A phenylalanine on a helix, with a tyrosine one turn away, forms the aromatic heart of this site on a nucleotidyltransferase domain-containing protein from Aliarcobacter butzleri. The binder is an antibody Fv. All structures and binding outcomes here come from calculation, and none has been measured.

Target: MNPTIDTLIKNIQLFQLFTEVYLFGSVVQNKEFPNDIDLLLVYDKYSSEIQSEKDYIYSFLKKILNLHVDLTILSQEELLETKLLVKIGNFERLK

Starting Fv: VH: EVQLVESGGGLIQPGGSLRLSCAASGLSIRKNYMHWVRQAPGKGLEWVSVLETDGSTYYADSVKGRFTISRNNSKNTLYLQMNSLRAEDTAIYYCARSRPNFFSSWGQGTLVTVSS VL: DIQMTQSPSSVSASVGDRVTITCRASQGIDYELAWYQQKPGKAPQLLIYASDLLHSGVPPRFSGSGSGTDFTLTITSLQPEDFASYYCQQTYDSTPLTFGGGTKVEIK

Co-folded model of the target and the binder:
């Protein structure tokens, strides 16, 4: 139903190096006219490809969605330590 | 760096079977969408099949029911089992990794010739 | 299936020329188009994704443009290593992914 969410799910293979992907911020809270895309990308094992994959994800999504993209990347351990999902509160799990 | 090396091509008669392999290094077959794409001699590119990270498989109509894509994660190897081969299956077969739906890495290909 | 119509099928050009290749999709595909270069006896290599984003290491003389149904690949100053075949590919509908018929760029 939300065209931004539908586009992200259509392109889920973009996130193939990440084990968990969460959407939050204005897109989740207000579906009518979001100004930006806030994504949390969670990896299990660090690899040097994580940084280059971040760059591909940013460039592709900015082009396809034509919105400001804000990417937060954490390890699974960092996600647990920061309790970031609890602090965010309202999110959509895409992967 | 990423390397994809295909093998298993050769000359086979119509109705025969052949299994192609794609050995990968620098990427994990399990963690990537992996494809076979073919090119008939002097012709363009044709998508054949995909194996998605969750194990789902999809095939072009021209090969559906005759070809099977699979992997062995411990060997980091992708396969294409080709049965009931036809002359029109004659092509160079490439394995490739996608991102998303465009092919960022390709092997060098292996030739399959189906001829009496 | 989304059909990709590529033109011209071949072009003869000299070093230093500007070469333009077009690709038309049978339906709207937004910006979801990739371009590949294939040298004789070699695998294709990615040049451009998302219509106009250059793949890492691709020289800036290559550029892409277009959206919707009409797309263009431009080489602004042809070099000897650019004599090859070029293919477009829609990335919009994955079942099946489809390619243009190719454009062979030959030395004049």
């Amino acid at each position: 139903m939300n065209p931004t969410i539908d586009t992200l799910i259509k392109n889920i293979q973009l996130f193939q190096l990440f084990t968990e992907v969460y959407l939050f911020g204005s897109v989740v809270q207000n579906k009518e006219f979001p100004n930006d895309i806030d994504l949390l990308l969670v990896y299990d094992k660090y690899s040097s490809e994580i940084q280059s994959e971040k760059d591909y994800i940013y460039s592709f999504l900015k082009k396809i969605l034509n919105l400001h993209v804000d990417l937060t990347i954490l390890s699974q351990e960092e996600l647990l330590e920061t309790k970031l999902l609890v602090k965010i509160g309202n999110f959509e799990r895409l992967k | 760096e990423v390397q994809l090396v295909e093998s298993g091509g050769g000359l086979i008669q119509p109705g025969g079977s052949l299994r192609l392999s794609c050995a990968a290094s620098g990427l994990s077959i399990r963690k990537n969408y992996m494809h076979w794409v073919r090119q008939a001699p002097g012709k363009g590119l044709e998508w054949v099949s995909v194996l998605e990270t969750d194990g789902s498989t999809y095939y072009a109509d021209s090969v559906k029911g005759r070809f099977t894509i699979s992997r062995n994660n411990s060997k980091n190897t992708l396969y294409l089992q080709m049965n009931s081969l036809r002359a029109e299956d004659t092509a160079i077969y490439y394995c490739a990794r996608s991102r998303p739906n465009f092919f960022s890495s390709w092997g060098q290909g292996t030739l399959v010739t189906v001829s009496s | 299936d989304i059909q990709m119509t590529q033109s011209p099928s071949s072009v003869s050009a000299s070093v230093g020329d500007r070469v333009t290749i077009t690709c038309r999709a049978s339906q709207g595909i937004d910006y979801e188009l990739a371009w590949y270069q294939q040298k004789p006896g070699k695998a294709p290599q990615l040049l451009i994704y998302a219509s106009d984003l250059l793949h890492s290491g691709v020289p800036p003389r290559f550029s892409g443009s277009g959206s919707g149904t009409d797309f263009t690949l431009t080489i602004t100053s042809l070099q000897p290593e650019d004599f090859a075949s070029y293919y477009c590919q829609q990335t919009y509908d994955s079942t099946p992914l489809t390619f243009g018929g190719g454009t062979k760029v030959e030395i004049k």

Numbering runs sequentially along each chain. Binder residues are marked VH or VL, and all others belong to the target. Initially, CDR-H3 and VL share the aromatic pair, Phe60 and Tyr56. VH hydrogen-bonds to Gln13 and Gln16, while acidic VL residues pair with Lys10 and Lys63. Each design is built from, and compared with, the best so far, called the template.

## Design 1: VL Ser56

Threonine in place of VL Ser56 is predicted to be neutral, and the template stays. Neither residue makes a lasting target contact from this CDR-L2 position.

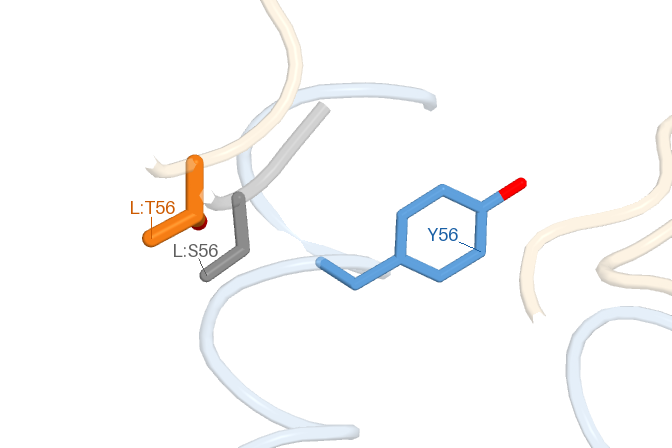
Threonine in place of VL Ser56 near Tyr56, with the old side chain gray, the new one orange and the target blue. Here and below, any dashes link polar atoms that lie close in one sampled model; a bond that most other predictions lack is treated as absent in the text.

## Design 2: VH Arg99

Threonine in place of VH Arg99 is strongly favored by the calculation and enters the template. In CDR-H3, arginine lies against Tyr56 and forms a salt bridge with Glu53. Threonine hydrogen-bonds to Glu53 and adds a backbone hydrogen bond with Gln13. VH Arg97 takes over the salt bridge, while VH Ser104 and VL His55 settle against Tyr56. The shorter side chain probably lets its neighbors fit more closely.

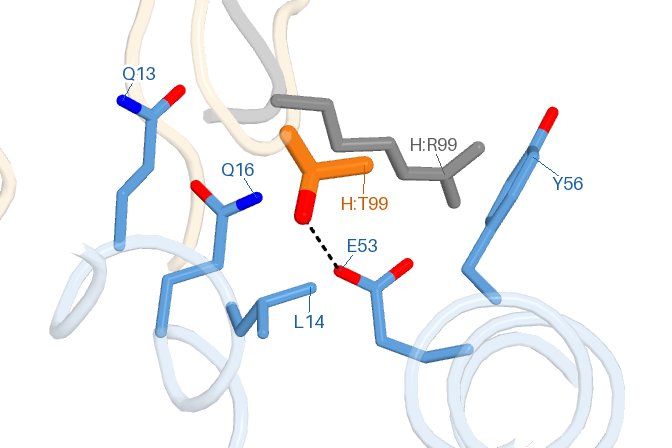
Threonine in place of VH Arg99, with Gln13, Glu53 and Tyr56.

## Design 3: VH Ser28 and Lys31

With histidine in place of VH Ser28 and serine in place of VH Lys31, predicted affinity is lower, and both are dropped. The new CDR-H1 residues only graze the target. The lysine's salt bridge to Asp44 disappears, as does the contact between VH Asn32 and Gln16. These losses may explain the result, but neither mutation is isolated.

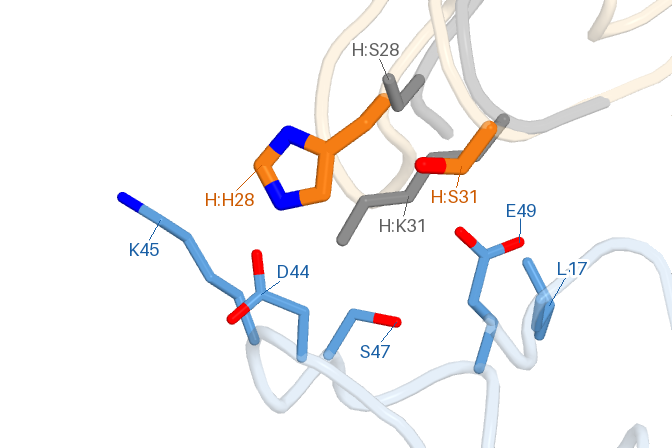
Histidine in place of VH Ser28 and serine in place of VH Lys31, with Leu17, Asp44, Ser47 and Glu49.

## Design 4: VL Ser94

Proline in place of VL Ser94 leaves predicted affinity about the same and is not kept. This CDR-L3 position has no stable target contact either way, although elsewhere VH Leu27 comes to rest on Glu49.

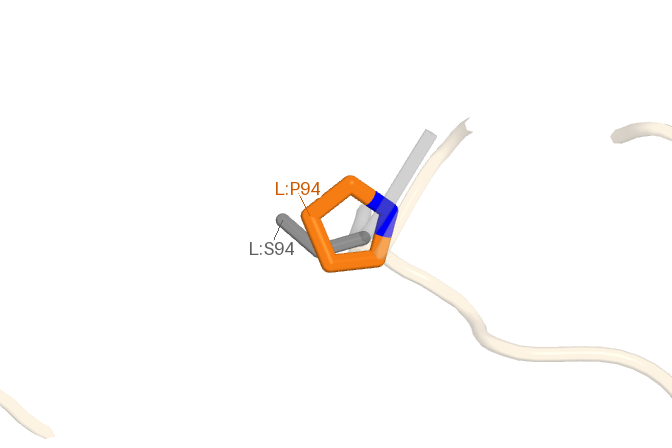
Proline in place of VL Ser94, with no target residue close enough to draw.

## Design 5: VH Phe102 and VL Glu32

Tryptophan in place of VH Phe102, with leucine in place of VL Glu32, is predicted to be deleterious, so the template stands. Tryptophan meets Tyr56 and Phe60 as phenylalanine does. Leucine, in CDR-L1, trades a salt bridge with Lys10 for nonpolar contact with Phe60. VH Thr99 and VH Asn101 lose backbone hydrogen bonds with Gln13, suggesting a shift of CDR-H3 that either mutation could cause.

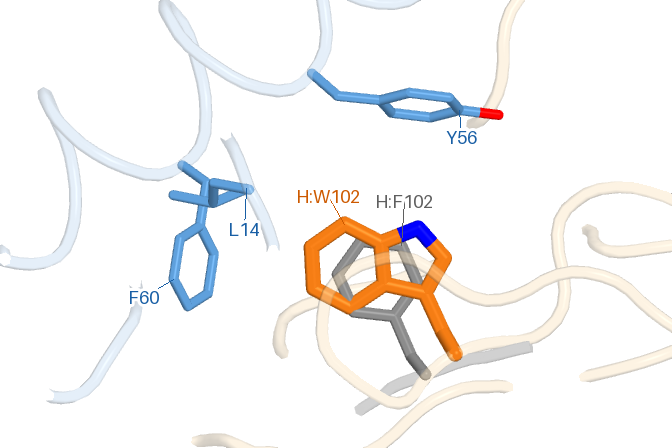
Tryptophan in place of VH Phe102, with Leu14, Tyr56 and Phe60.

## Design 6: VH Ser28 and VL Leu53

Threonine in place of VH Ser28 and valine in place of VL Leu53 give higher predicted affinity, and both carry forward. Threonine just reaches Glu49, while valine touches Ser59 and Lys63 more lightly than leucine. VL Tyr49 gains contact with Ser59 and Phe60, and VL Glu32 with Phe60. A smaller CDR-L2 residue may let VL approach, but the credit belongs to the pair.

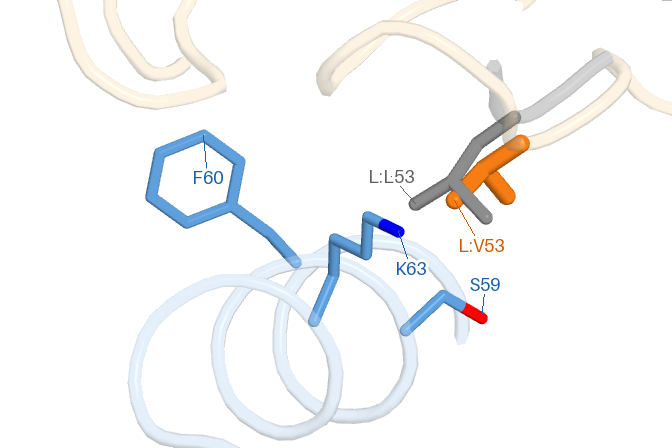
Valine in place of VL Leu53, with Ser59, Phe60 and Lys63.

## Design 7: VH Phe102

Aspartate in place of VH Phe102 is strongly disfavored by the calculation and is discarded. The template's ring rests on Tyr56, but the mutant cannot be placed reliably, so its contacts are unknown. A small, charged side chain is probably a poor partner for this aromatic surface.

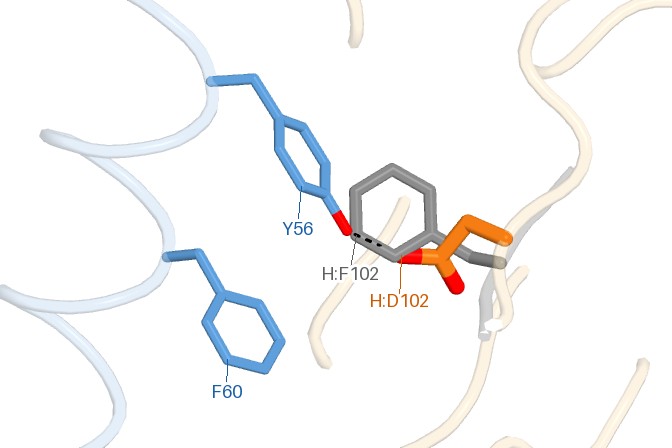
Aspartate in place of VH Phe102, with Tyr56 and Phe60.

## Design 8: VL Tyr49 and Val53

With arginine in place of VL Tyr49 and leucine in place of VL Val53, predicted affinity is far lower, and neither is kept. The framework tyrosine spans Tyr56, Ser59 and Phe60, whereas the mutant yields no dependable binding geometry. Since earlier templates tolerate the leucine, replacing the ring with a charge is the likelier cause, though it is not tested alone.

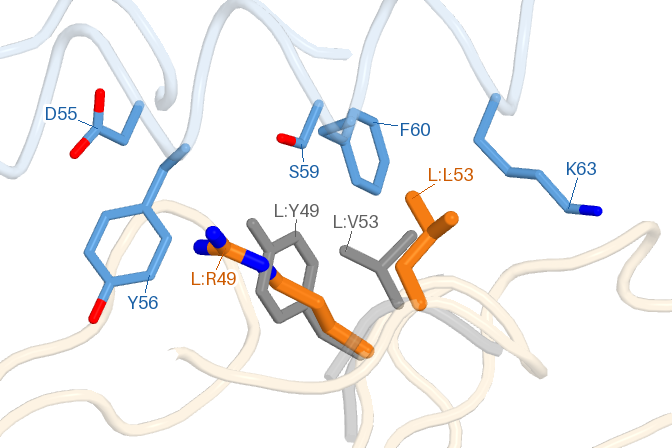
Arginine in place of VL Tyr49 and leucine in place of VL Val53, overlaid on the template's pose beside Tyr56, Ser59, Phe60 and Lys63.

## Design 9: VH Pro100

Alanine in place of VH Pro100 is predicted to be beneficial and joins the template. It retains proline's contacts with Leu14 and Phe60 but no longer leans on Gln13. The contacts do not explain the gain; releasing proline's backbone constraint may help CDR-H3 settle.

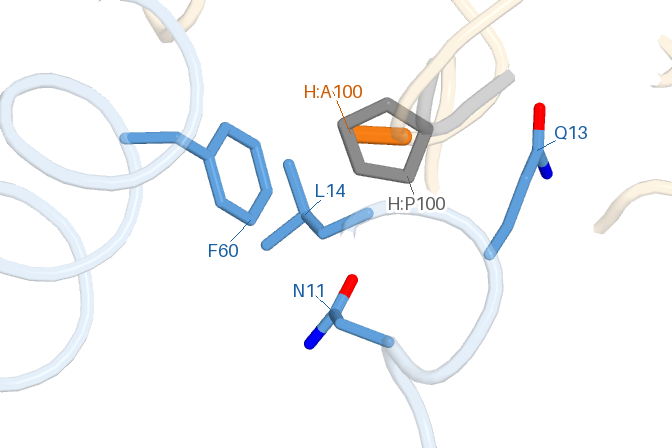
Alanine in place of VH Pro100, with Gln13, Leu14 and Phe60.

## Design 10: VH Ala100

Arginine in place of VH Ala100 sharply lowers predicted affinity, so alanine stays. Arginine still meets Leu14 and Phe60 and adds a hydrogen bond to Asn11. However, the VH Thr99 backbone bond with Gln13, the VL Glu32 salt bridge with Lys10 and the VH Leu27 contact with Glu49 all vanish. Its bulk and charge seem to disturb the wider interface.

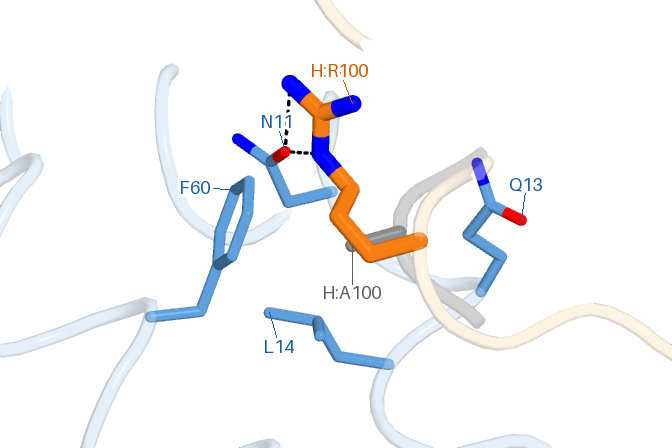
Arginine in place of VH Ala100, with Asn11, Leu14 and Phe60.

## Design 11: VH Arg97

Threonine in place of VH Arg97 is disfavored by the calculation and is set aside. The salt bridge from the base of CDR-H3 to Glu53 goes, and VH Thr99 fits less snugly against that glutamate. Threonine is uncharged and apparently too short to reach it.

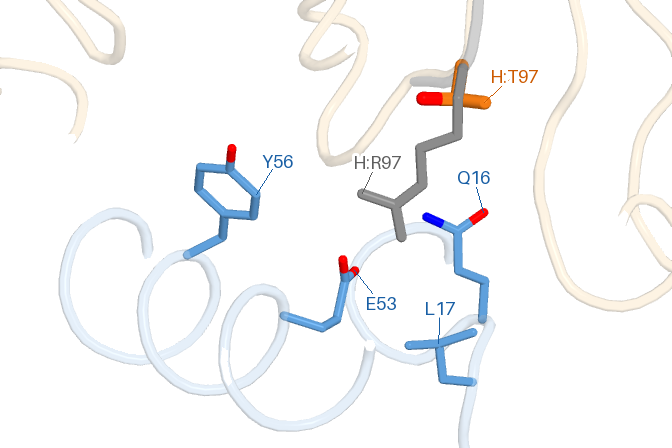
Threonine in place of VH Arg97, with Gln16, Glu53 and Tyr56.

## Design 12: VH Leu27

Arginine in place of VH Leu27 is predicted to be neutral, and leucine remains. Arginine preserves this CDR-H1 contact with Glu49 and adds a salt bridge, whose benefit may be offset by the cost of stripping water from both charges.

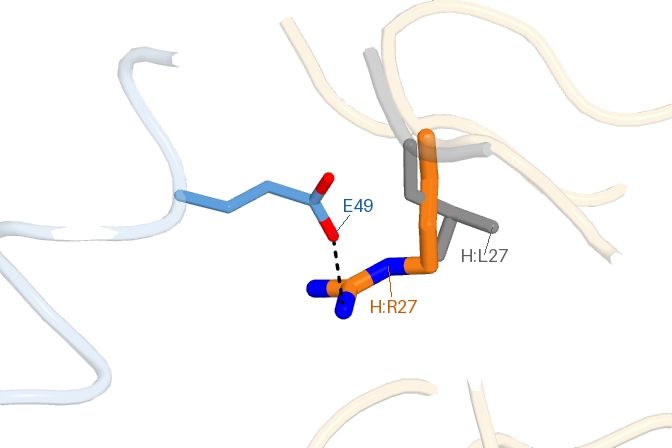
Arginine in place of VH Leu27, with Glu49.

## Design 13: VH Arg97

Methionine in place of VH Arg97 is predicted to be strongly deleterious and is not adopted. It has no persistent target contact, and the Glu53 salt bridge is again missing. VH Thr99 loses its close fit to Glu53 and its backbone bond with Gln13. New contacts elsewhere with Gln13, Gln16 and Phe60 do not compensate, suggesting that a long side chain also needs the charge.

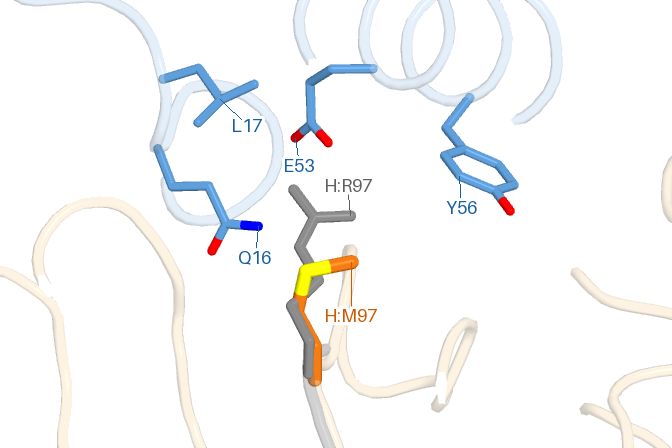
Methionine in place of VH Arg97, with Gln16, Glu53 and Tyr56.

## Design 14: VH Gly26 and Ser98

Phenylalanine in place of VH Gly26 and arginine in place of VH Ser98 give much lower predicted affinity, leaving the template unchanged. Phenylalanine, like glycine, only brushes Glu49. Arginine keeps the backbone bond with Gln16 but loses serine's hydrogen bond to Gln13. VH Thr99 loses its bonds to Gln13 and Glu53, and VH Leu27 its contact with Glu49. Crowding in CDR-H3 is plausible, but the mutations are not separated.

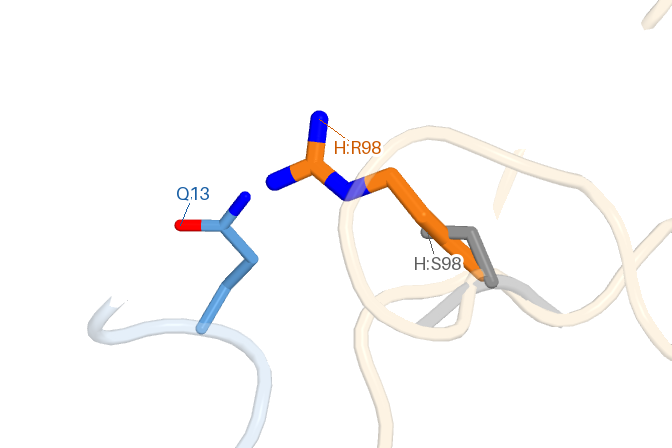
Arginine in place of VH Ser98, with Gln13.

## Design 15: VH Leu27 and VL Tyr49

Lysine in place of VH Leu27, with methionine in place of VL Tyr49, is disfavored by the calculation, and both are dropped. Lysine adds a salt bridge to Glu49. Methionine reaches Tyr56 and Ser59 but misses Phe60, which VL Glu32 also leaves. Given the neutral result of design 12, poorer coverage of Phe60 is the likelier explanation, though unproven.

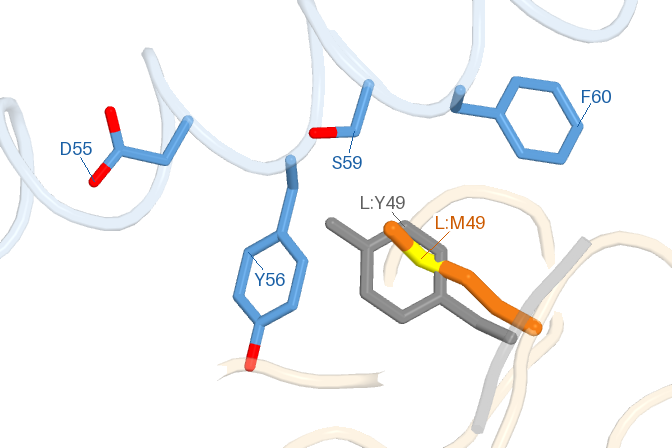
Methionine in place of VL Tyr49, with Tyr56, Ser59 and Phe60.

## Design 16: VL Ala50

Valine in place of VL Ala50 lowers predicted affinity and is not kept. Both residues touch Phe60 and Lys63 from CDR-L2. Contacts appear elsewhere with Gln16, Ser59 and Ile64, but VL Tyr49 leaves Phe60, VL Asp52 loosens against Lys63, and VL Tyr92 loses its backbone bond with Lys10. The branched side chain may displace its neighbors.

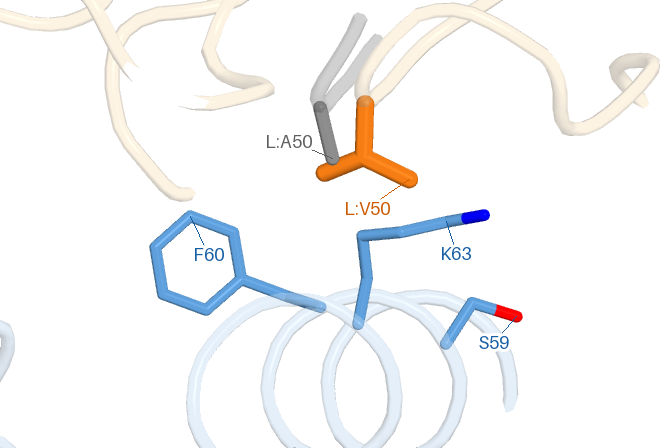
Valine in place of VL Ala50, with Ser59, Phe60 and Lys63.

## The resulting Fv

Design 9 is the best overall, with far higher predicted affinity than the start and a confidently modelled interface. It carries VH Thr28, VH Thr99, VH Ala100 and VL Val53.

Final Fv: VH: EVQLVESGGGLIQPGGSLRLSCAASGLTIRKNYMHWVRQAPGKGLEWVSVLETDGSTYYADSVKGRFTISRNNSKNTLYLQMNSLRAEDTAIYYCARSTANFFSSWGQGTLVTVSS VL: DIQMTQSPSSVSASVGDRVTITCRASQGIDYELAWYQQKPGKAPQLLIYASDVLHSGVPPRFSGSGSGTDFTLTITSLQPEDFASYYCQQTYDSTPLTFGGGTKVEIK

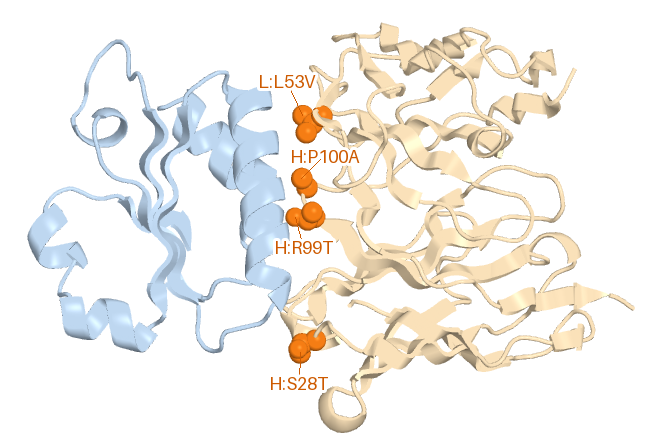
The final complex, with the target pale blue, the binder pale orange and side chains that differ from the start as orange spheres.

## What this target wants

The predictions favor a compact CDR-H3 core: arginine at VH 97 to pair with Glu53, small hydroxyl-bearing residues at VH 98 and 99 for hydrogen bonds with Gln13, Gln16 and Glu53, and alanine at VH 100 against Leu14 and Phe60. The favored design covers Tyr56 and Phe60 with aromatic rings at VH 102 and VL 49, keeps VL 50 small, and meets Lys10 and Lys63 with acids at VL 32 and 52. VH Thr28 and VL Val53 are supported only as a pair.

The calculations argue against charge at VH 100 or 102, added bulk at VL 50, and removing the arginine at VH 97. They show little to gain from the mutations tried at VL 56 and 94, or from a salt bridge to Glu49. New contacts are not predicted to pay when the hydrogen bond between VH Thr99 and Gln13 is lost along the way.